Tuning a minibinder against bacterial dihydroorotate dehydrogenase

The target is a bacterial quinone-dependent dihydroorotate dehydrogenase, an enzyme of pyrimidine synthesis: MRDPYRIIWPLLRLIDPETAHRRALQALHLCECIPGQLGTEFLERAFAVRDPRLAVTAFGLRFPNPVGLAAGLDKDAHAPGAFAAMGCGFVEAGTVTPLPQPGNPRPRMFRLIEDAGLINRLGFPGVGVERVRARLWKWRDGLPGGAILGINIGKNSSTPLEAATTDYVAVFDAIYDLAGYVAINVSSPNTQGLRTLQARDALTTIAGAVIARRDLARRAIGRRIPVLVKISPDLDEPSLAAVIEACRDTGIDGLIATNTTTNREGLGSHHRGETGGLSGAPLSNRSRTVLDWLVREAGSNLPIVSVGGIMTAQDARQRLEAGATLVQVYTGMVYAGPALPGAICRELLRQ

The starting design is an 84-residue minibinder: MKEKKEKELKEIGVVFGFYFMKSKYALKNAKEEGDKELEKIHKEFYRFFKKMFFLIMKELLTEIGDKELLKWIEEEEFFDDEEE

Backbone model:
């Protein structure tokens, strides 16, 4: 049988990217709403590849497979159960901010078809942590297939950089009991000045405060919540080394590498001049270079979740072979379709 | 009025496109596993969602006036029917 995404993808291009995304999430959410788990069971029949040989232990957690949904695709936790039922081994909601905010003006997402890329300048639009908590409460006893729930946390655009720690702590305190892990986002290019929080002193302050709250949370719920940091692809080597040192000094459990890039070299699309973060195939080489550097310099004590330009099952295998502990997809699902996580799992089971 | 209809067709088309895709994958997997009962169930879902998706998209393309893409989608619908 021919892949139906061959027909779907050319027709999706008639629809602006954000509208198509929103309606796809709605279709997935409707599957979660069907009583008796029938909707999620049908999602599993269509998409999921389940096999115990795929399981990965990382951060003291058992991931059913190493393939996750990157933060940004399901910002407000609209369909985390559906993505887990589709075969993701973990699902990262967010970025979540303390208060609701509208994000940047639309249009704020652009398909770079000729480059197999996306540019986004979303600016953390979202419903705020209170509403995200209410949605995630449904999944407090676990996601389909035993998938791990990650929650990516950030600051509101209105919060000044010198007060940023307060926002990260506020989100952590509001959701820690629902999280399998928490990821600190200091790397989105779409919030002014946010990436300056990757500097050693700023990162140490924010990570230290969140880790202190994690230690209090352990006393409250009896389990240790891993805390990761998501970093920019655009850091130079001294800046990457400074991130590793801040993570070691504070007890951060791992890195997500990488967020999107502001680099525009080599693009053919007429959208190449749009401001925002670039993802997809154009990010692939840079994200791989950062992975290779981090594996060499950070060693096994700081595991890496690799993301950025994973467009095929082979891409994902290569990242894992290069030393990534886990991988995440976003733009690869846009171009290759929602069956990409299952295709990755099948690729990993070969041999 | 025309703009509202186009918007509604686009939005409904995304939803039915997802269910067409889901049902086709589920049918493929039921066939490969040899599960005849699931194959029968998912074949009916596939037939329904395929029919609805192609109706919605043909209506959209007629409203937009894209004759080339309308011809292409009619050819793709015919080819997909032969694979059944």
């Amino acid at each position: 049988m021919r892949d139906p995404y061959r027909i779907i993808w050319p027709l999706l291009r008639l629809i602006d990217p954000e509208t198509a995304h929103r309606r796809a999430l709605q279709a997935l959410h409707l599957c979660e709403c069907i009583p008796g788990q029938l909707g999620t069971e049908f999602l599993e029949r269509a998409f999921a590849v389940r096999d115990p040989r795929l399981a990965v232990t990382a951060f003291g957690l058992r991931f059913p497979n190493p393939v996750g949904l990157a933060a940004g695709l399901d910002k407000d936790a609209h369909a985390p159960g559906a993505f887990a039922a589709m075969g993701c081994g973990f699902v990262e909601a967010g970025t979540v901010t303390p208060l609701p905010q509208p994000g940047n003006p639309r249009p704020r997402m652009f398909r770079l078809i000729e480059d197999a890329g996306l540019i986004n300048r979303l600016g953390f639009p979202g419903v705020g942590v209170e509403r995200v908590r209410a949605r995630l409460w449904k999944w407090r006893d676990g996601l389909p297939g035993g998938a791990i729930l990650g929650i990516n946390i950030g600051k509101n655009s209105s919060t000044p950089l010198e007060a940023a720690t307060t926002d990260y702590v506020a989100v952590f305190d509001a959701i820690y009991d629902l999280a399998g892990y928490v990821a600190i986002n200091v790397s989105s290019p779409n919030t002014q000045g946010l990436r300056t929080l990757q500097a050693r002193d700023a990162l140490t302050t924010i990570a230290g405060a969140v880790i202190a709250r994690r230690d209090l949370a352990r006393r409250a719920i009896g389990r240790r919540i891993p805390v990761l940091v998501k970093i920019s692809p655009d850091l130079d080597e001294p800046s990457l080394a400074a991130v590793i040192e801040a993570c070691r000094d504070t007890g951060i459990d791992g890195l997500i590498a990488t967020n999107t890039t502001t680099n525009r070299e080599g693009l053919g699309s007429h959208h190449r001049g749009e401001t925002g973060g670039l993802s997809g195939a154009p990010l692939s080489n840079r994200s791989r270079t950062v992975l290779d550097w981090l594996v060499r310099e950070a060693g096994s004590n700081l595991p890496i979740v690799s993301v950025g330009g994973i467009m095929t099952a082979q891409d994902a295998r290569q990242r894992l072979e290069a030393g990534a502990t886990l991988v995440q997809v976003y733009t690869g699902m846009v171009y290759a379709g929602p069956a990409l996580p299952g295709a990755i799992c099948r690729e990993l089971l070969r041999q | 009025m025309k703009e509202k209809k186009e918007k509604e067709l686009k939005e409904i088309g995304v939803v039915f496109g997802f269910y067409f895709m889901k049902s086709k994958y589920a049918l493929k997997n039921a066939k490969e596993e040899g599960d005849k009962e699931l194959e029968k169930i998912h074949k009916e879902f596939y037939r329904f969602f395929k029919k609805m998706f192609f109706l919605i998209m043909k209506e959209l393309l007629t409203e937009i006036g894209d004759k080339e893409l309308l011809k292409w989608i009619e050819e793709e619908e015919f080819f997909d029917d032969e694979e059944e």

The site is largely helical and hydrophobic. It takes in the target's N-terminal stretch from M1 to I15, the helix running from T19 to C31, a patch from F42 to F47, and P338 and A339 from much later in the chain. Arginines such as R2, R23 and R45 add positive charge. The binder lays its long first helix across this surface, with its second and third helices alongside. All structures and effects on binding described here come from computation, and none has been measured.

In the first trial, is the binder substitution M21→E predicted to enhance affinity, reduce it or leave it alone? It reduces predicted affinity sharply. In the starting design, M21 on the first helix nestles among the target's P4, Y5 and P338. With glutamate there, the model cannot settle on a reliable bound arrangement, so there are no new contacts to read. The likely trouble is the cost of burying a negative charge among ring-shaped side chains that offer no countercharge. Methionine stays.

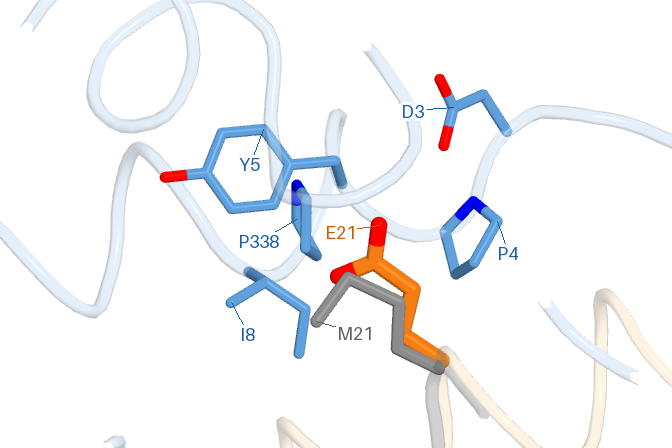
M21→E, with the variant laid onto the earlier design's pose, near the target's D3, P4, Y5, I8 and P338; in the close-ups the old side chain is gray, the new one orange and the target's residues blue. Only one of the repeated predictions is pictured each time, with dashes for its possible hydrogen bonds; the description keeps to bonds found in a majority of the models.

How does K28→F, further along the first helix, rank against the starting design? Far above it in predicted binding. Lysine and phenylalanine both lie against the target's M1, but an aromatic ring probably gives that methionine a broader, greasier surface to rest on. The binder's Y25 and E83 also come into contact with M1. Some interactions are given up: the binder's L27 leaves M1, its Y19 leaves the target's C31, and its E83 loses a salt bridge to the target's R2. F28 is carried forward, making this the best design so far.

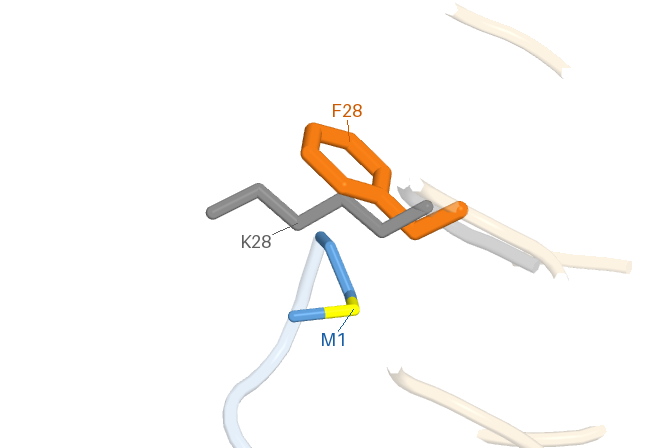
K28→F beside the target's M1.

Does Y25→R make the modelled binding stronger or weaker than in the best design so far? Much weaker. The binder's Y25, also on the first helix, touches the target's M1, D3, P4, A46, F47 and A339 and forms a hydrogen bond with D3, spanning separate parts of the target chain. Arginine still reaches M1, A46 and F47 and finds a hydrogen bond to the backbone of A46, but it lets go of D3, P4 and A339. It also brings its positive charge near the target's R346. Poorer filling and charge repulsion plausibly both contribute, and tyrosine is kept.

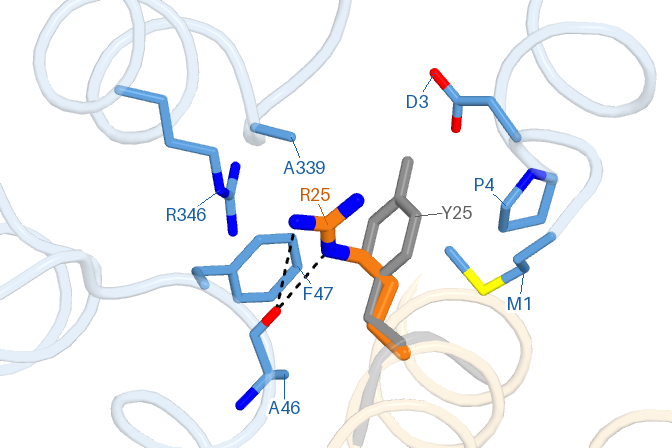
Y25→R among the target's M1, D3, P4, A46, F47, A339 and R346.

What does L38→Y, on the binder's second helix, do to predicted affinity? Essentially nothing. Leucine leans on the target's R45, and the larger tyrosine keeps that contact while extending to the target's F42. A salt bridge also appears between the binder's D35 and R45. Added contacts evidently need not add up to a better interface, and the substitution is not adopted.

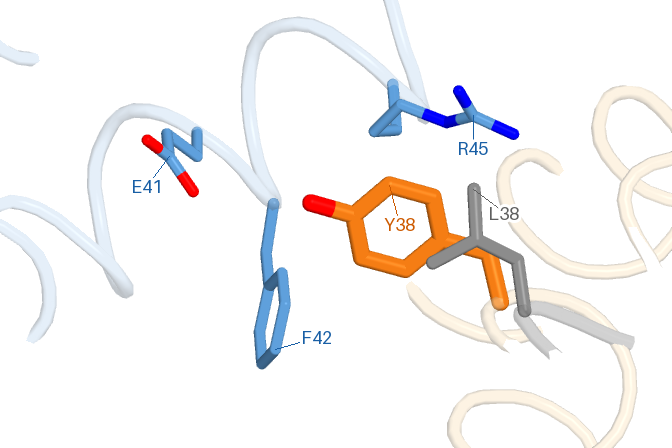
L38→Y near the target's E41, F42 and R45.

Where does F53→M fall relative to the best design so far? Far below it in predicted binding. From the second helix, the binder's F53 covers the target's I8 and L11, whereas methionine reaches only I8. The first helix shifts too: despite some new contacts, its V14 and V15 part from the target's A20 and A27, and its K24 loses a hydrogen bond to the target's R2 backbone. Both side chains are hydrophobic, which suggests that the ring's bulk and rigidity matter here, perhaps also as a brace for the neighbouring helix. Phenylalanine remains.

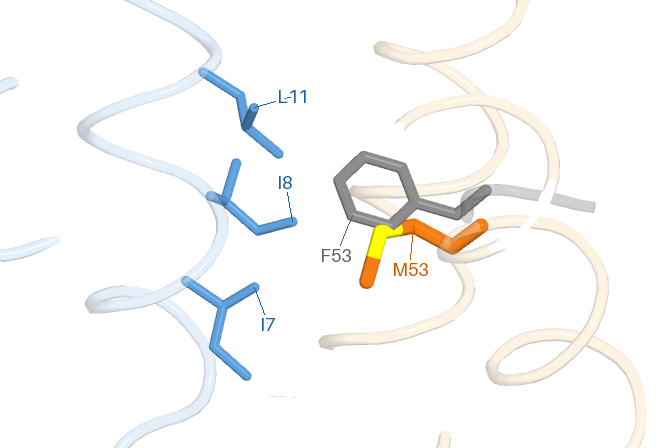
F53→M beside the target's I7, I8 and L11.

Is binding expected to be stronger or weaker with L61→F, later in the second helix? Weaker. Leucine only grazes the target's L11 and L14, and phenylalanine makes fuller contact with L14. At the same time, however, the binder's V14 comes away from the target's A20 and A24, and its M21 from the target's I8. One reading is that the bigger side chain wins its local contact by nudging the first helix out of place. The design keeps leucine.

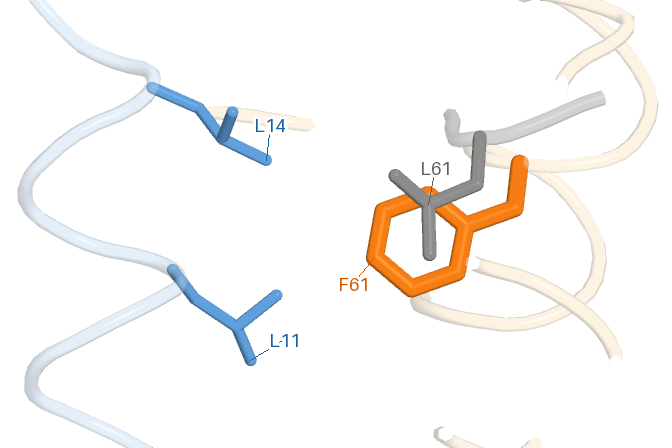
L61→F next to the target's L11 and L14.

Does K22→A, in the middle of the first helix, enhance or reduce affinity, or is it neutral? The prediction is that it enhances affinity. The lysine lies along the target's L43, A46 and F47, a nonpolar setting for a charged residue. Alanine touches F42 and F47 instead. Around it, the binder's S23 gains contact with the target's F42, its F18 with M86 and its V15 with R23, while the binder's F45 leaves F42. Removing a long, charged side chain seems to let the helix seat more snugly. A22 joins F28 in the best design so far.

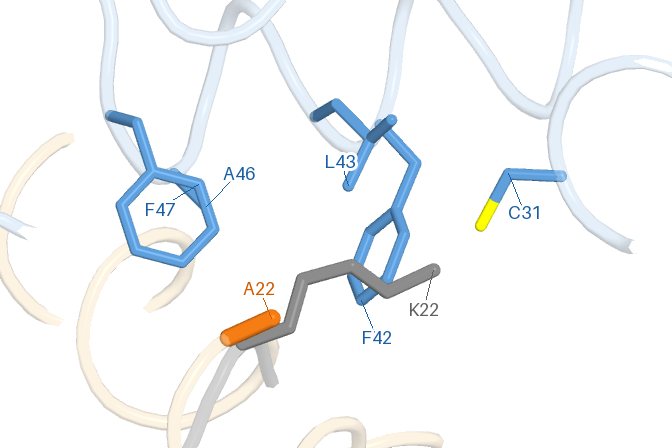
K22→A among the target's C31, F42, L43, A46 and F47.

How should E83→Q, at the end of the binder's third helix, be ranked? Level with the best design so far in predicted binding. The glutamate touches the target's M1 and R2 and forms a hydrogen bond with the R2 backbone, while glutamine holds no lasting contact with the target. Since losing these interactions makes so little difference, the binder's tail probably contributes little. E83 is left in place.

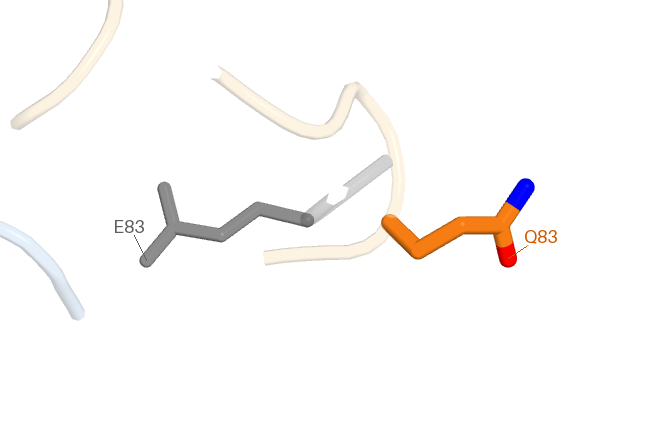
E83→Q, with the old binder laid onto the new pose and no target residue close enough to be drawn.

Stronger or weaker: which describes the modelled binding of W72→F? Neither, as the two are about equal. On the third helix, the binder's W72 lies over the target's I7, P10 and L11. The smaller ring keeps I7 and P10 but misses L11, which the binder's L61 now reaches. Other nearby contacts are reshuffled, with gains and losses that may simply offset each other. Either aromatic residue appears to serve, and tryptophan is retained.

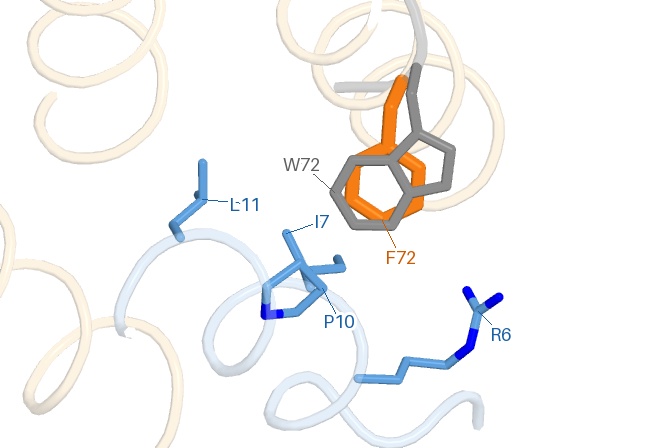
W72→F beside the target's R6, I7, P10 and L11.

Which way, if any, does F54→E move predicted affinity? It lowers it. The binder's F54, on the second helix, rests against the target's I7, and glutamate finds no stable partner on the target. Among other shifts, the binder's E76 loses its contact with I7 and its L69 with the target's L14, although the binder's F78 moves in on I7. A carboxylate is presumably a poor replacement for a ring covering an isoleucine, so F54 stays.

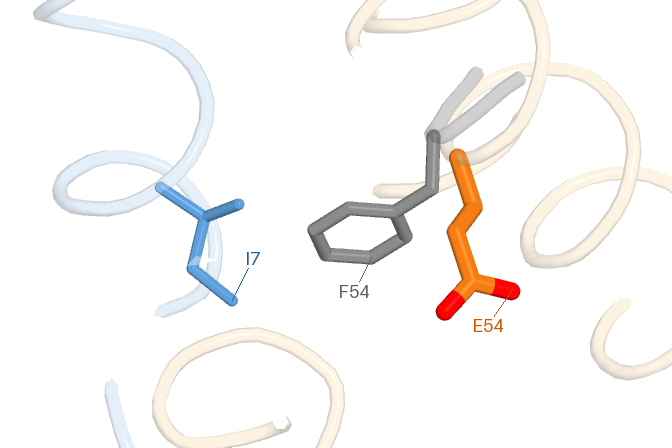
F54→E near the target's I7.

Does E84→L rank above, below or level with the best design so far? Level, according to the prediction. This is the binder's C-terminal residue, just beyond the third helix, and neither glutamate nor leucine engages the target consistently. A hydrophobic side chain has little to offer when there is nothing for it to lie against. The substitution is set aside.

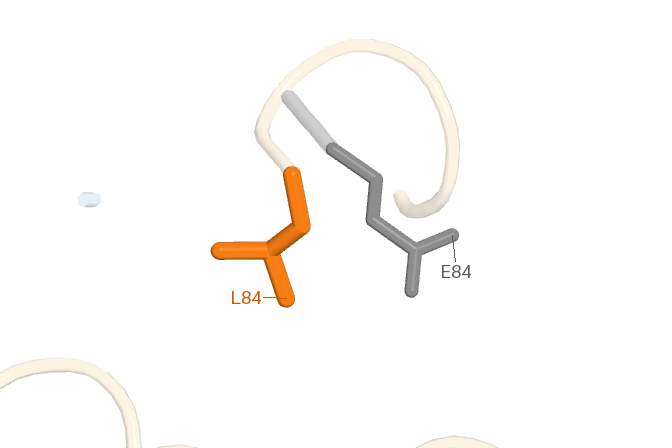
E84→L, with no target residue close enough to be drawn.

With V15→T on the first helix, is predicted binding stronger or weaker? It is about the same. Valine contacts the target's R23 and A27, while the similarly shaped but more polar threonine only brushes them. The binder's E11 also loses its salt bridge to R23. The contacts alone would suggest a small cost, and they do not explain why none appears. Valine is kept.

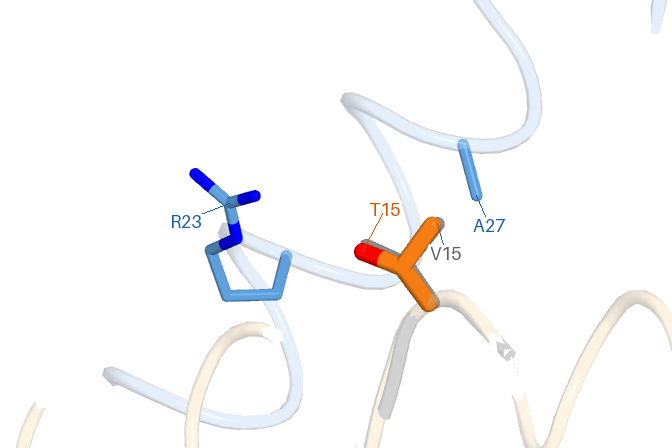
V15→T beside the target's R23 and A27.

How is M57→R, on the second helix, expected to affect affinity? It reduces the predicted affinity. The binder's M57 sits against the target's L11. Arginine abandons that leucine and makes only glancing contact with the target's I7. The binder's L69 slips off L11 as well, and its F18 and Y25 lose touch with the target's M86 and D3. A charged group likely disrupts the nonpolar cluster around L11, and methionine remains.

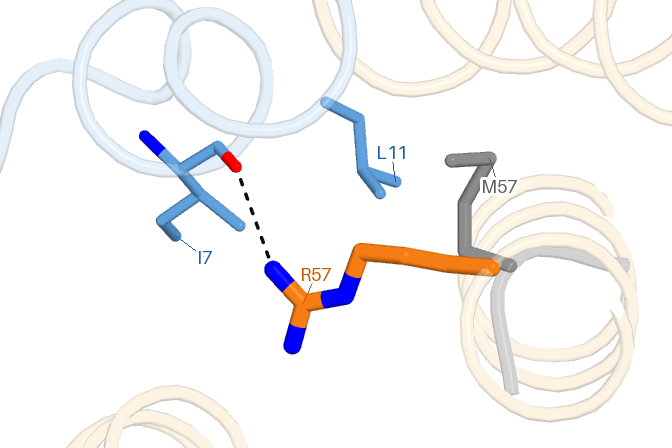
M57→R near the target's I7 and L11.

Where does F20→Y stand against the best design so far? Alongside it in modelled binding. Both rings, projecting from the first helix, contact the target's P4 and I8. The added hydroxyl makes no hydrogen bond to the target and seems to be accommodated without disturbance. F20 is unchanged.

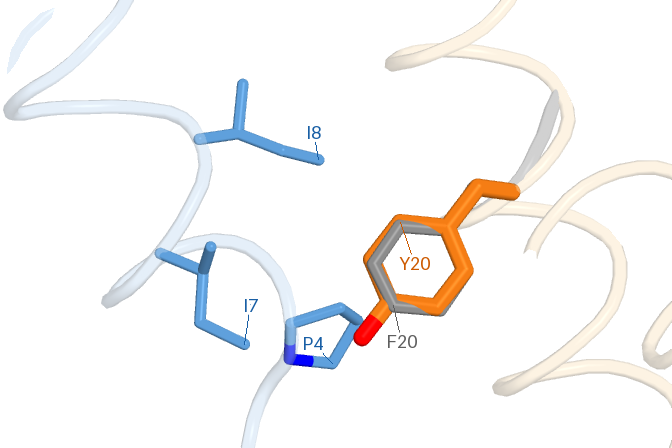
F20→Y beside the target's P4, I7 and I8.

The best design overall carries K22→A and K28→F. Its interface is modelled with confidence, and it is predicted to bind far better than the starting design.

Its sequence is: MKEKKEKELKEIGVVFGFYFMASKYALFNAKEEGDKELEKIHKEFYRFFKKMFFLIMKELLTEIGDKELLKWIEEEEFFDDEEE

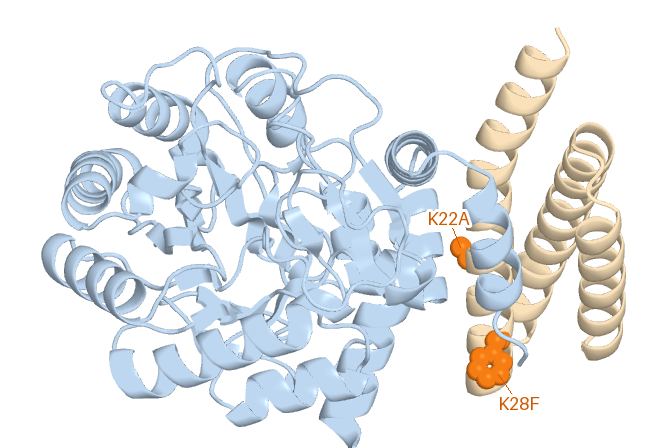
The whole final complex, with the target in pale blue, the binder in pale orange and the side chains that differ from the start as orange spheres.

What, then, does this target want from a binder? The predictions favor a first helix with a closely fitted, mostly nonpolar face: methionine at 21 against the target's P4, Y5 and P338, small alanine at 22 against F42 and F47, tyrosine at 25 bonding to D3, and phenylalanine at 28 over M1. On the second helix they favor F53, F54 and M57 covering the target's I7, I8 and L11. Binder positions 20 and 72 accept either of the aromatic residues tried, and positions 15, 38, 83 and 84 show some latitude. The things to avoid are the charged side chains seen at binder positions 21, 22, 25, 28, 54 and 57, trading the ring at 53 for a flexible chain, and extra bulk at 61.